# A nanobody against an Imm26 family immunity protein

The surface this nanobody covers is made of a short stretch of aromatic helix, the loop that follows it, and neighbouring segments that carry both acidic and basic side chains. It belongs to an Imm26 family immunity protein from Alphaproteobacteria, and the sequence shown may be a single domain. All structures here are computed, and changes in binding reflect how a prediction model rates each variant's interface, with nothing measured.

Target sequence: MGIKVSVGDVFLLPLDANKWTIGQLVSEWESELYVCVFDKMVETNVIDVRELDFLNLALLALTLDAKIFHGSGPIIGNYTGNISAIPQPAFKVRQSGVIYIESRDRSLTRIATQTELEVLRNRTISSPAVVEKAAQSYFGFRDWSPSFDKFSSEYAYRTCNFLHTKH

Starting nanobody: QVQLQESGGGLVQPGGSLRLSCAASGTSISNINIGWYRQAPGKERELVASITAGGSINYAESVEGRFTISRDNVKNTLYLQMNSLKPEDTAMYYCRDIKHGSWGQGTQVTVSS

Modelled complex:
């Protein structure tokens, strides 16, 4: 059963007994969800969502399933005031032997430059359970796995402007 | 690579206090997620307290209210202030870079009459 979600939806991810972190739906494309996790731990589900304007990002992830909102933690509000400040990464994709750069939502694409190929990663979509484990690891409740390095916000900041540059 | 060095352990009576230190080098301590873990004899290693790069702090339930984690970005040092110590706090204490850290030698805390 699908849950309707909207850009800006704020949810909790469980970290440990009575401890959560805050996540947010940043954008969507078809069934693909782009979510962020904030560097904030809370012990209550009563959150002023405007606080998100002042929080640092812990993780950024693509996932396919609204069950991140349902099986991991409830939607607790909606806020869009911060969404434009959250970096949306670009990815490389190969089509017919040619490597393209593609925006997070696939709305912009062009042939990648050689310089961009040195930085760009393939699009990777992770299950909600993997994102939850990465959040737990970020706060020290699980050992960190190298497979979680892909959720670093650094990549998104590094690539978010590639497709805005003319020429 | 981050290097971390624990110090400040010792023998203390119940109700006493200790401050553990963890000196960091190789990066600013404000750029890493770092925590204190402990392992008592015959027990699993457990998270005692952590602070993320963004400043989020967590304590194990067993130490909340008695222990305080803090960092001094100028000295590049993490601290654990341990007050109202109990015999069950006896353990080897380690500081660790949560994402990348191997376990160091640790510093022994012993709470005994």
């Amino acid at each position: 059963m699908g849950i309707k979600v909207s850009v800006g939806d704020v949810f909790l991810l469980p970290l440990d007994a009575n401890k959560w972190t805050i996540g947010q739906l940043v954008s969507e494309w078809e069934s693909e969800l782009y979510v962020c996790v904030f560097d904030k731990m809370v012990e209550t589900n009563v959150i002023d969502v405007r606080e998100l304007d002042f929080l640092n990002l812990a993780l950024l992830a693509l996932t396919l399933d609204a069950k991140i909102f349902h099986g991991s933690g409830p939607i607790i509000g909606n806020y869009t005031g911060n969404i434009s400040a959250i970096p949306q990464p670009a990815f490389k994709v190969r089509q017919s032997g040619v490597i393209y750069i593609e925006s997070r939502d696939r709305s912009l694409t062009r042939i990648a430059t050689q310089t961009e190929l040195e930085v760009l990663r393939n699009r990777t979509i992770s299950s909600p359970a993997v994102v939850e484990k990465a959040a737990q690891s970020y706060f020290g409740f699980r050992d960190w796995s190298p497979s979680f390095d892909k959720f670093s916000s650094e990549y998104a900041y590094r690539t978010c402007n590639f497709l805005h540059t003319k020429h | 690579q981050v290097q971390l060095q624990e110090s400040g352990g010792g023998l203390v009576q119940p109700g006493g206090s200790l401050r553990l230190s963890c000196a960091a080098s190789g990066t600013s301590i404000s750029n890493i997620n770092i925590g204190w873990y402990r392992q008592a004899p015959g027990k699993e290693r457990e998270l005692v307290a952590s602070i993320t790069a963004g400043g989020s702090i967590n304590y194990a339930e067993s130490v909340e209210g008695r222990f305080t984690i803090s960092r001094d970005n100028v000295k590049n040092t993490l601290y654990l202030q341990m007050n109202s110590l109990k015999p069950e706090d006896t353990a080897m204490y380690y500081c660790r870079d949560i994402k990348h850290g191997s376990w160091g030698q640790g510093t022994q805390v012993t709470v005994s009459s």

Numbering runs sequentially along each chain and follows no antibody scheme. Each candidate makes one substitution in the template, the best design so far, and is compared with it.

## CDR2 and the loop around target D39

What does I57Y do in the binder's CDR2?

Result: Predicted affinity is about the same, and the template stays. The isoleucine only grazes target M41, and the tyrosine finds no lasting partner, although binder T52 now rests against target D39. This side chain seems to contribute little to the interface.

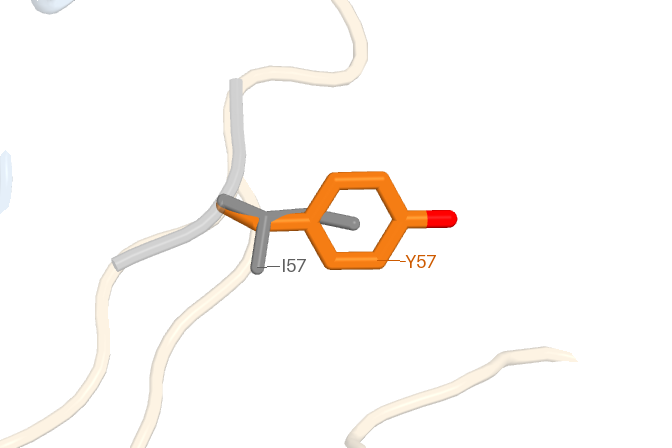
I57Y, with the old side chain in gray and the new one in orange; target residues, blue in these close-ups, are too distant to be drawn here. Each close-up shows one of several predicted models, with close polar atoms joined by dashes; the text counts only contacts that most of the models share.

How does T52E, also in CDR2, fare?

Result: The candidate is predicted to bind far worse and is set aside. Binder T52 hydrogen-bonds to target D39 and lies against target Y138 and F139. With glutamate, the model cannot place the nanobody reliably. A longer side chain may not fit here, and its negative charge could also repel D39.

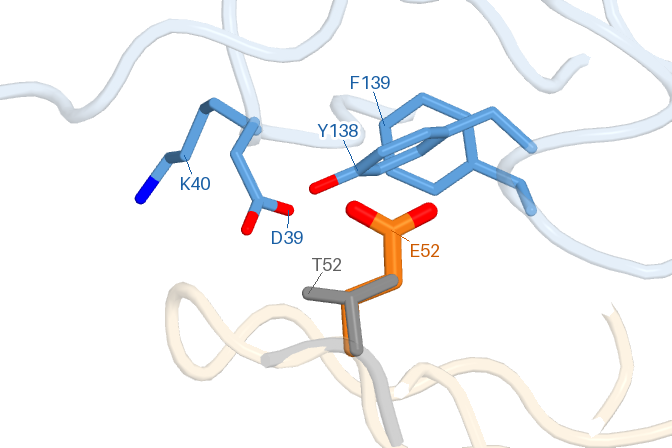
T52E overlaid on the template's pose, with target D39, K40, Y138 and F139.

What follows from A53Y, one position along?

Result: The substitution is predicted to be harmless, but it is not kept. Where alanine merely brushes target D39, tyrosine hydrogen-bonds to the backbone of target L57 and leans on target Y138. Binder T52 and S56 now pack against D39, but S56 loses its hydrogen bonds to that residue. The gains and losses may cancel.

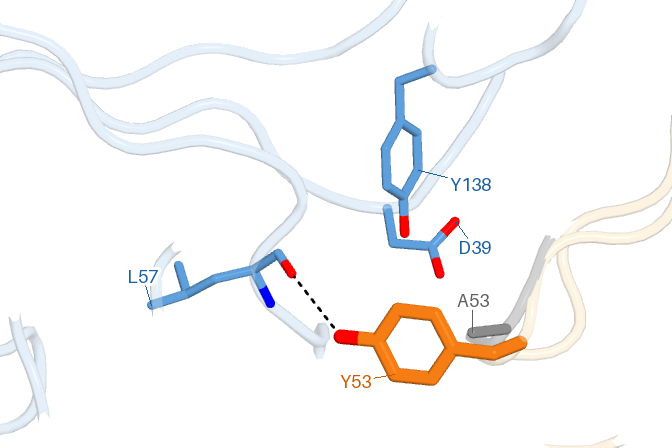
A53Y with target D39, L57 and Y138.

What happens when S56T adds a methyl group in CDR2?

Result: Predicted affinity increases, and this candidate becomes the template. Like serine, the threonine hydrogen-bonds to both the side chain and backbone of target D39 and touches target F139. It also packs against target K40 and M41, while binder T52 settles against D39. The methyl group probably fills space without sacrificing the hydroxyl's bonds.

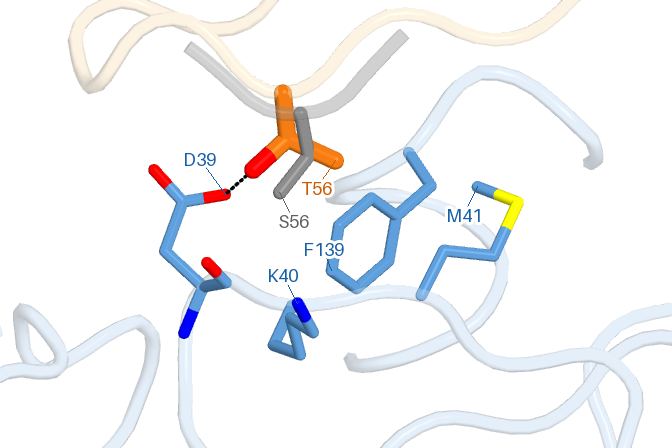
S56T with target D39, K40, M41 and F139.

## CDR3 and CDR1 at the target helix

What is the effect of I98T in CDR3?

Result: This candidate is expected to be a weaker binder, so isoleucine stays. Both side chains rest on target G140, and the contacts alone do not explain the difference. Glycine leaves its backbone exposed, and a smaller, more polar side chain may cover it less well.

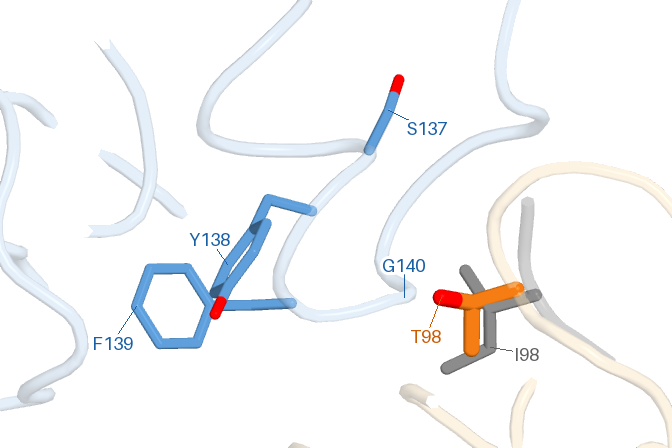
I98T with target S137, Y138, F139 and G140.

How does the complex respond to N33Y in CDR1?

Result: Predicted affinity decreases sharply, and the substitution is dropped. Binder N33 lies against target Y138 and hydrogen-bonds to its backbone. The tyrosine variant has no dependable binding orientation, perhaps because a ring cannot occupy the space or make the bond that the short amide does.

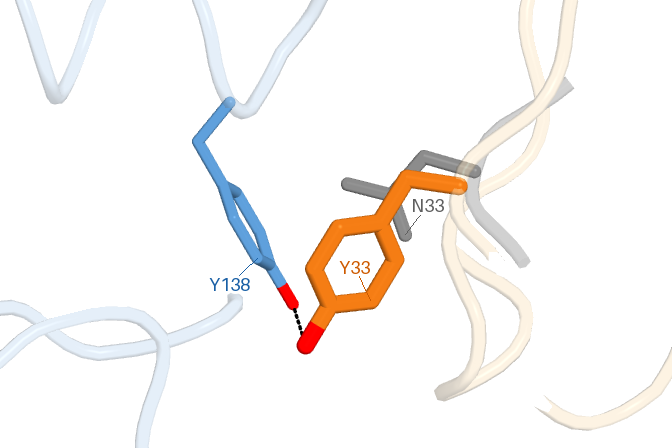
N33Y with target Y138.

What does I98R do in CDR3?

Result: It is predicted to be very harmful, and the template is unchanged. Isoleucine covers target G140, whereas arginine leaves the complex too uncertain for contacts to be read. Taken with I98T, this suggests that the spot is poorly suited to polar or charged groups.

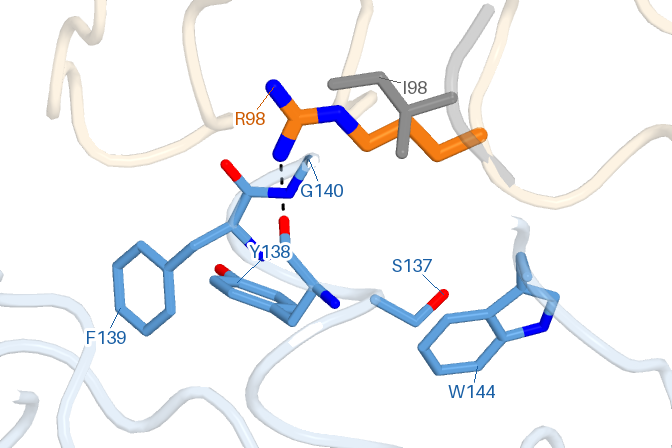
I98R with target S137, Y138, F139, G140 and W144.

## CDR2 along target F139 and F141

What comes of N58L, toward the end of CDR2?

Result: The candidate is predicted to bind better, and the template now carries S56T + N58L. The asparagine hydrogen-bonds to target K19 and packs against target M41 and F141. Leucine keeps that packing and adds target F139, while the bonds to K19 from both this position and the backbone of binder Y59 disappear. These greasy neighbours may suit a hydrocarbon group better than an amide.

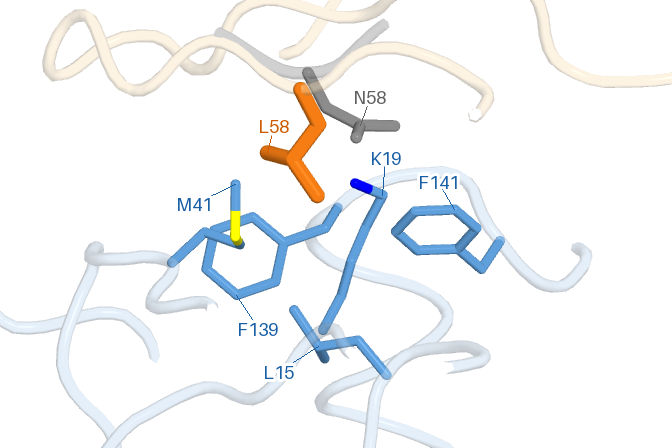
N58L with target L15, K19, M41, F139 and F141.

How does T52N play out in CDR2?

Result: A much weaker binder is expected, so threonine remains. In the template, T52 fits against target D39, Y138 and F139 and hydrogen-bonds to D39. Asparagine is neutral and can donate hydrogen bonds, yet it yields no trustworthy complex. Charge alone is therefore unlikely to explain this position's sensitivity, and shape probably matters too.

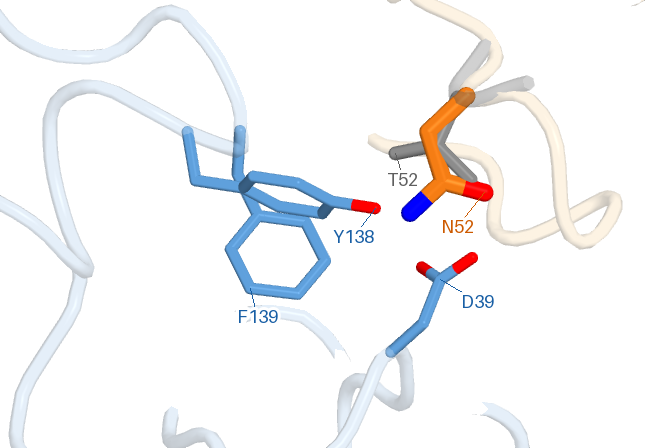
T52N overlaid on the template's pose, with target D39, Y138 and F139.

What happens with L58T at that recently changed CDR2 position?

Result: Predicted affinity increases, making S56T + N58T the template relative to the start. Of leucine's partners, target M41, F139 and F141, threonine retains only F141, but the backbone of binder Y59 regains its hydrogen bond to target K19. That bond cannot be the whole explanation, since it is also present with asparagine. Threonine may offer a useful compromise: some nonpolar surface for F141, and a size that lets Y59 approach K19.

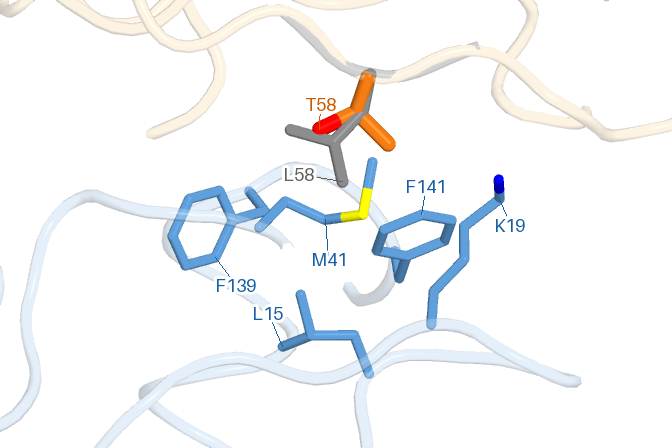
L58T with target L15, K19, M41, F139 and F141.

## CDR3 and CDR1 near target W144 and Y138

What does G101N bring to CDR3?

Result: Predicted affinity hardly moves, and glycine is retained. The glycine has no stable contact with the target, while asparagine reaches the backbone of target W144 with a hydrogen bond. Such a bond at the rim may simply replace one to water.

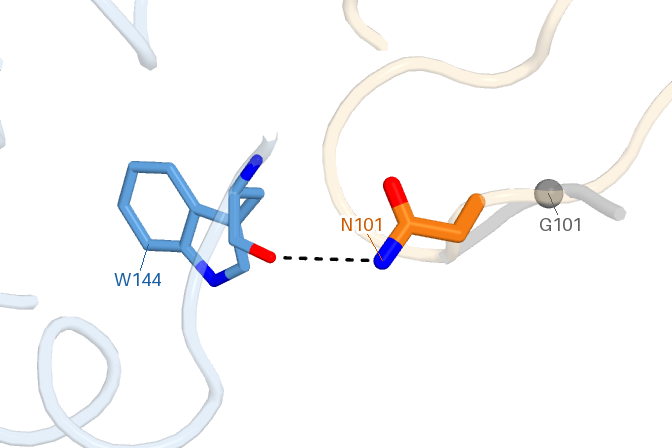
G101N with target W144.

How does N33F fare in CDR1?

Result: The candidate is predicted to bind much worse and is not adopted. Asparagine packs on target Y138 and bonds to its backbone, but with phenylalanine the model finds no convincing arrangement. The ring is bulkier and has no group to supply that hydrogen bond.

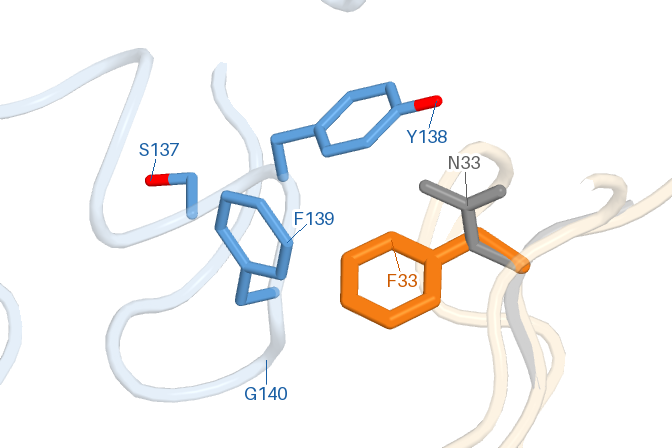
N33F overlaid on the template's pose, with target S137, Y138, F139 and G140.

What does N33Y do now that the template has threonine at position 58?

Result: It is again predicted to be very harmful, and asparagine stays. The close fit of binder N33 to target Y138 once more gives way to an uncertain complex. Seeing this on both templates suggests that the difficulty is local to position 33.

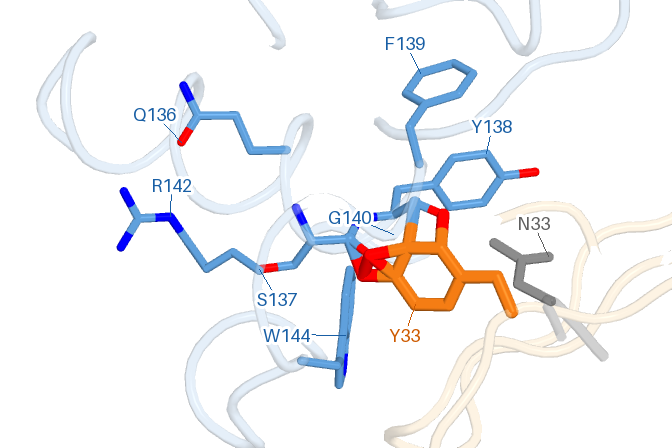
N33Y with target Q136 through G140, R142 and W144.

What about N33I, an aliphatic side chain at the same site?

Result: Predicted affinity decreases steeply, and the template stands. With isoleucine in place of the amide that bonds to target Y138, the binder's placement is again unreliable. Isoleucine is much smaller than the aromatic residues, so bulk alone seems insufficient as a reason. What all these replacements lack is a polar group at asparagine's reach.

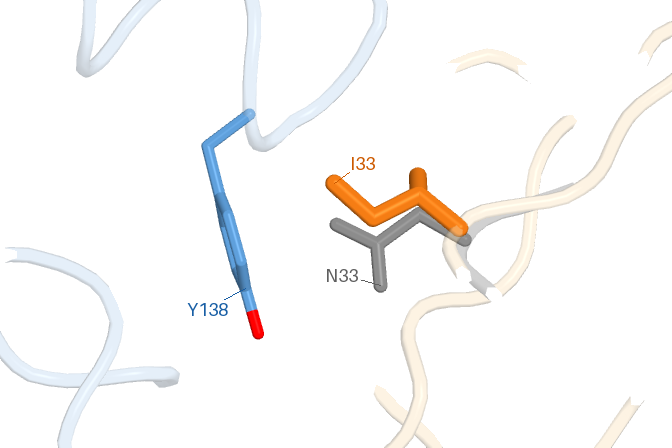
N33I with target Y138.

## Around target D39 and G140

What is the effect of G54N in CDR2?

Result: The candidate is predicted to bind about as well as the template and is not carried forward. In this template, the glycine only skims target D39 and N56. Asparagine hydrogen-bonds to D39 and packs against target N56, but binder T56 loses its packing on D39, which may offset the gain.

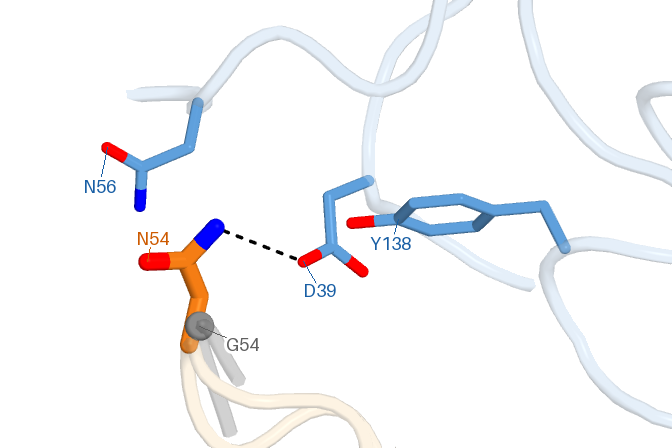
G54N with target D39, N56 and Y138.

What follows from T52I in the same loop?

Result: A far weaker binder is expected, and the substitution is discarded. Threonine sits among target D39, Y138 and F139, whereas the isoleucine variant cannot be positioned with confidence. Isoleucine keeps the branched shape but is larger and lacks the hydroxyl that bonds to D39. Together with glutamate and asparagine, it points to a need for a compact hydrogen-bond donor.

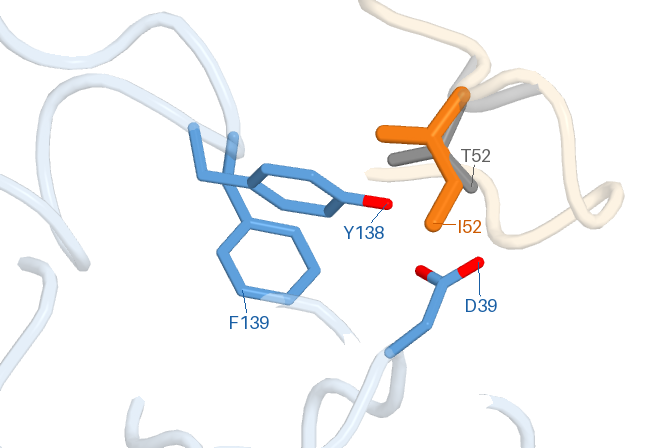
T52I overlaid on the template's pose, with target D39, Y138 and F139.

How does I98L compare in CDR3?

Result: The swap is predicted to be harmless, with no clear gain, so isoleucine is kept. Leucine still covers target G140 and also touches target F139. Given the results for threonine and arginine, a medium-sized nonpolar side chain seems to matter more than its exact branching.

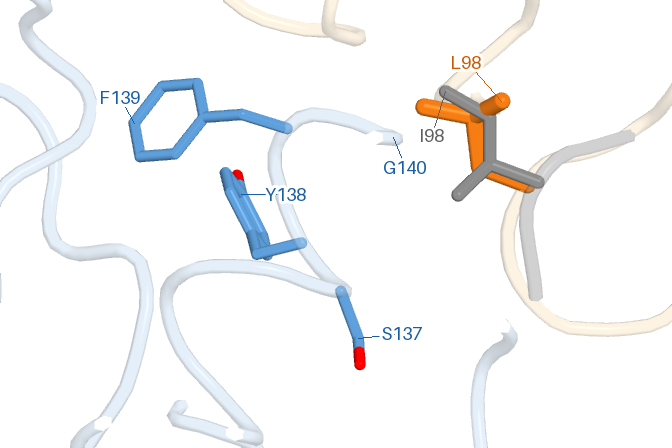
I98L with target S137, Y138, F139 and G140.

## The resulting complex

The best design overall carries S56T + N58T. It is predicted to bind far better than the starting nanobody, and its interface is modelled with confidence.

Final nanobody: QVQLQESGGGLVQPGGSLRLSCAASGTSISNINIGWYRQAPGKERELVASITAGGTITYAESVEGRFTISRDNVKNTLYLQMNSLKPEDTAMYYCRDIKHGSWGQGTQVTVSS

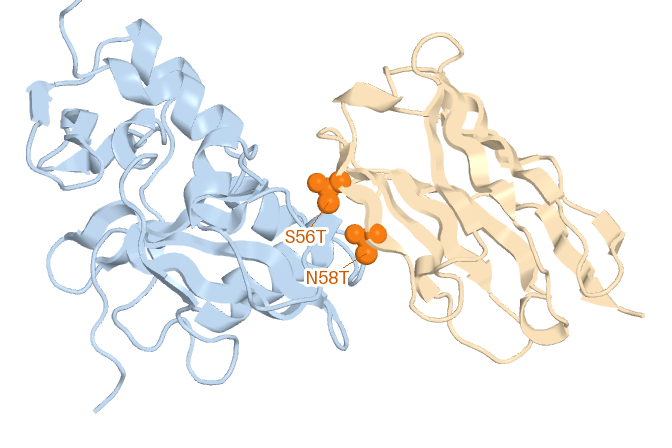
The whole final complex, with the target in pale blue, the binder in pale orange and the side chains that differ from the start as orange spheres.

## What this target wants from a binder

The predictions favor short polar side chains that meet target D39 and the backbone of target Y138 and F139. Binder N33 bonds to the backbone of Y138, S50 to that of F139, and T52 and T56 to D39. Positions 33 and 52 tolerate none of the replacements tried, while at 56 threonine offers both a hydroxyl and extra packing.

Over target G140, the predictions favor isoleucine or leucine at binder position 98. Beside target F141, they prefer threonine at position 58, followed by leucine and then asparagine.

Other contacts support the final model but are untested by substitution. In the binder's framework, Y37 bonds to the backbone of target G140, L47 covers target G140 and F141, and E64 forms a salt bridge with target K19, though it also lies near the like charge of target E43. Binder Y59 meets K19 through its backbone. In CDR3, R96 pairs with target D143, and K99 lies along target Y138 and W144.

The changes to avoid are aromatic or branched nonpolar residues at binder position 33, larger side chains at 52, and polar or charged ones at 98. The substitutions tried at 53, 54, 57 and 101 leave predicted affinity about level, even where they add a hydrogen bond. The predictions instead favor modest changes that refine the fit at 56 and 58 while preserving the bonds to target D39 and Y138.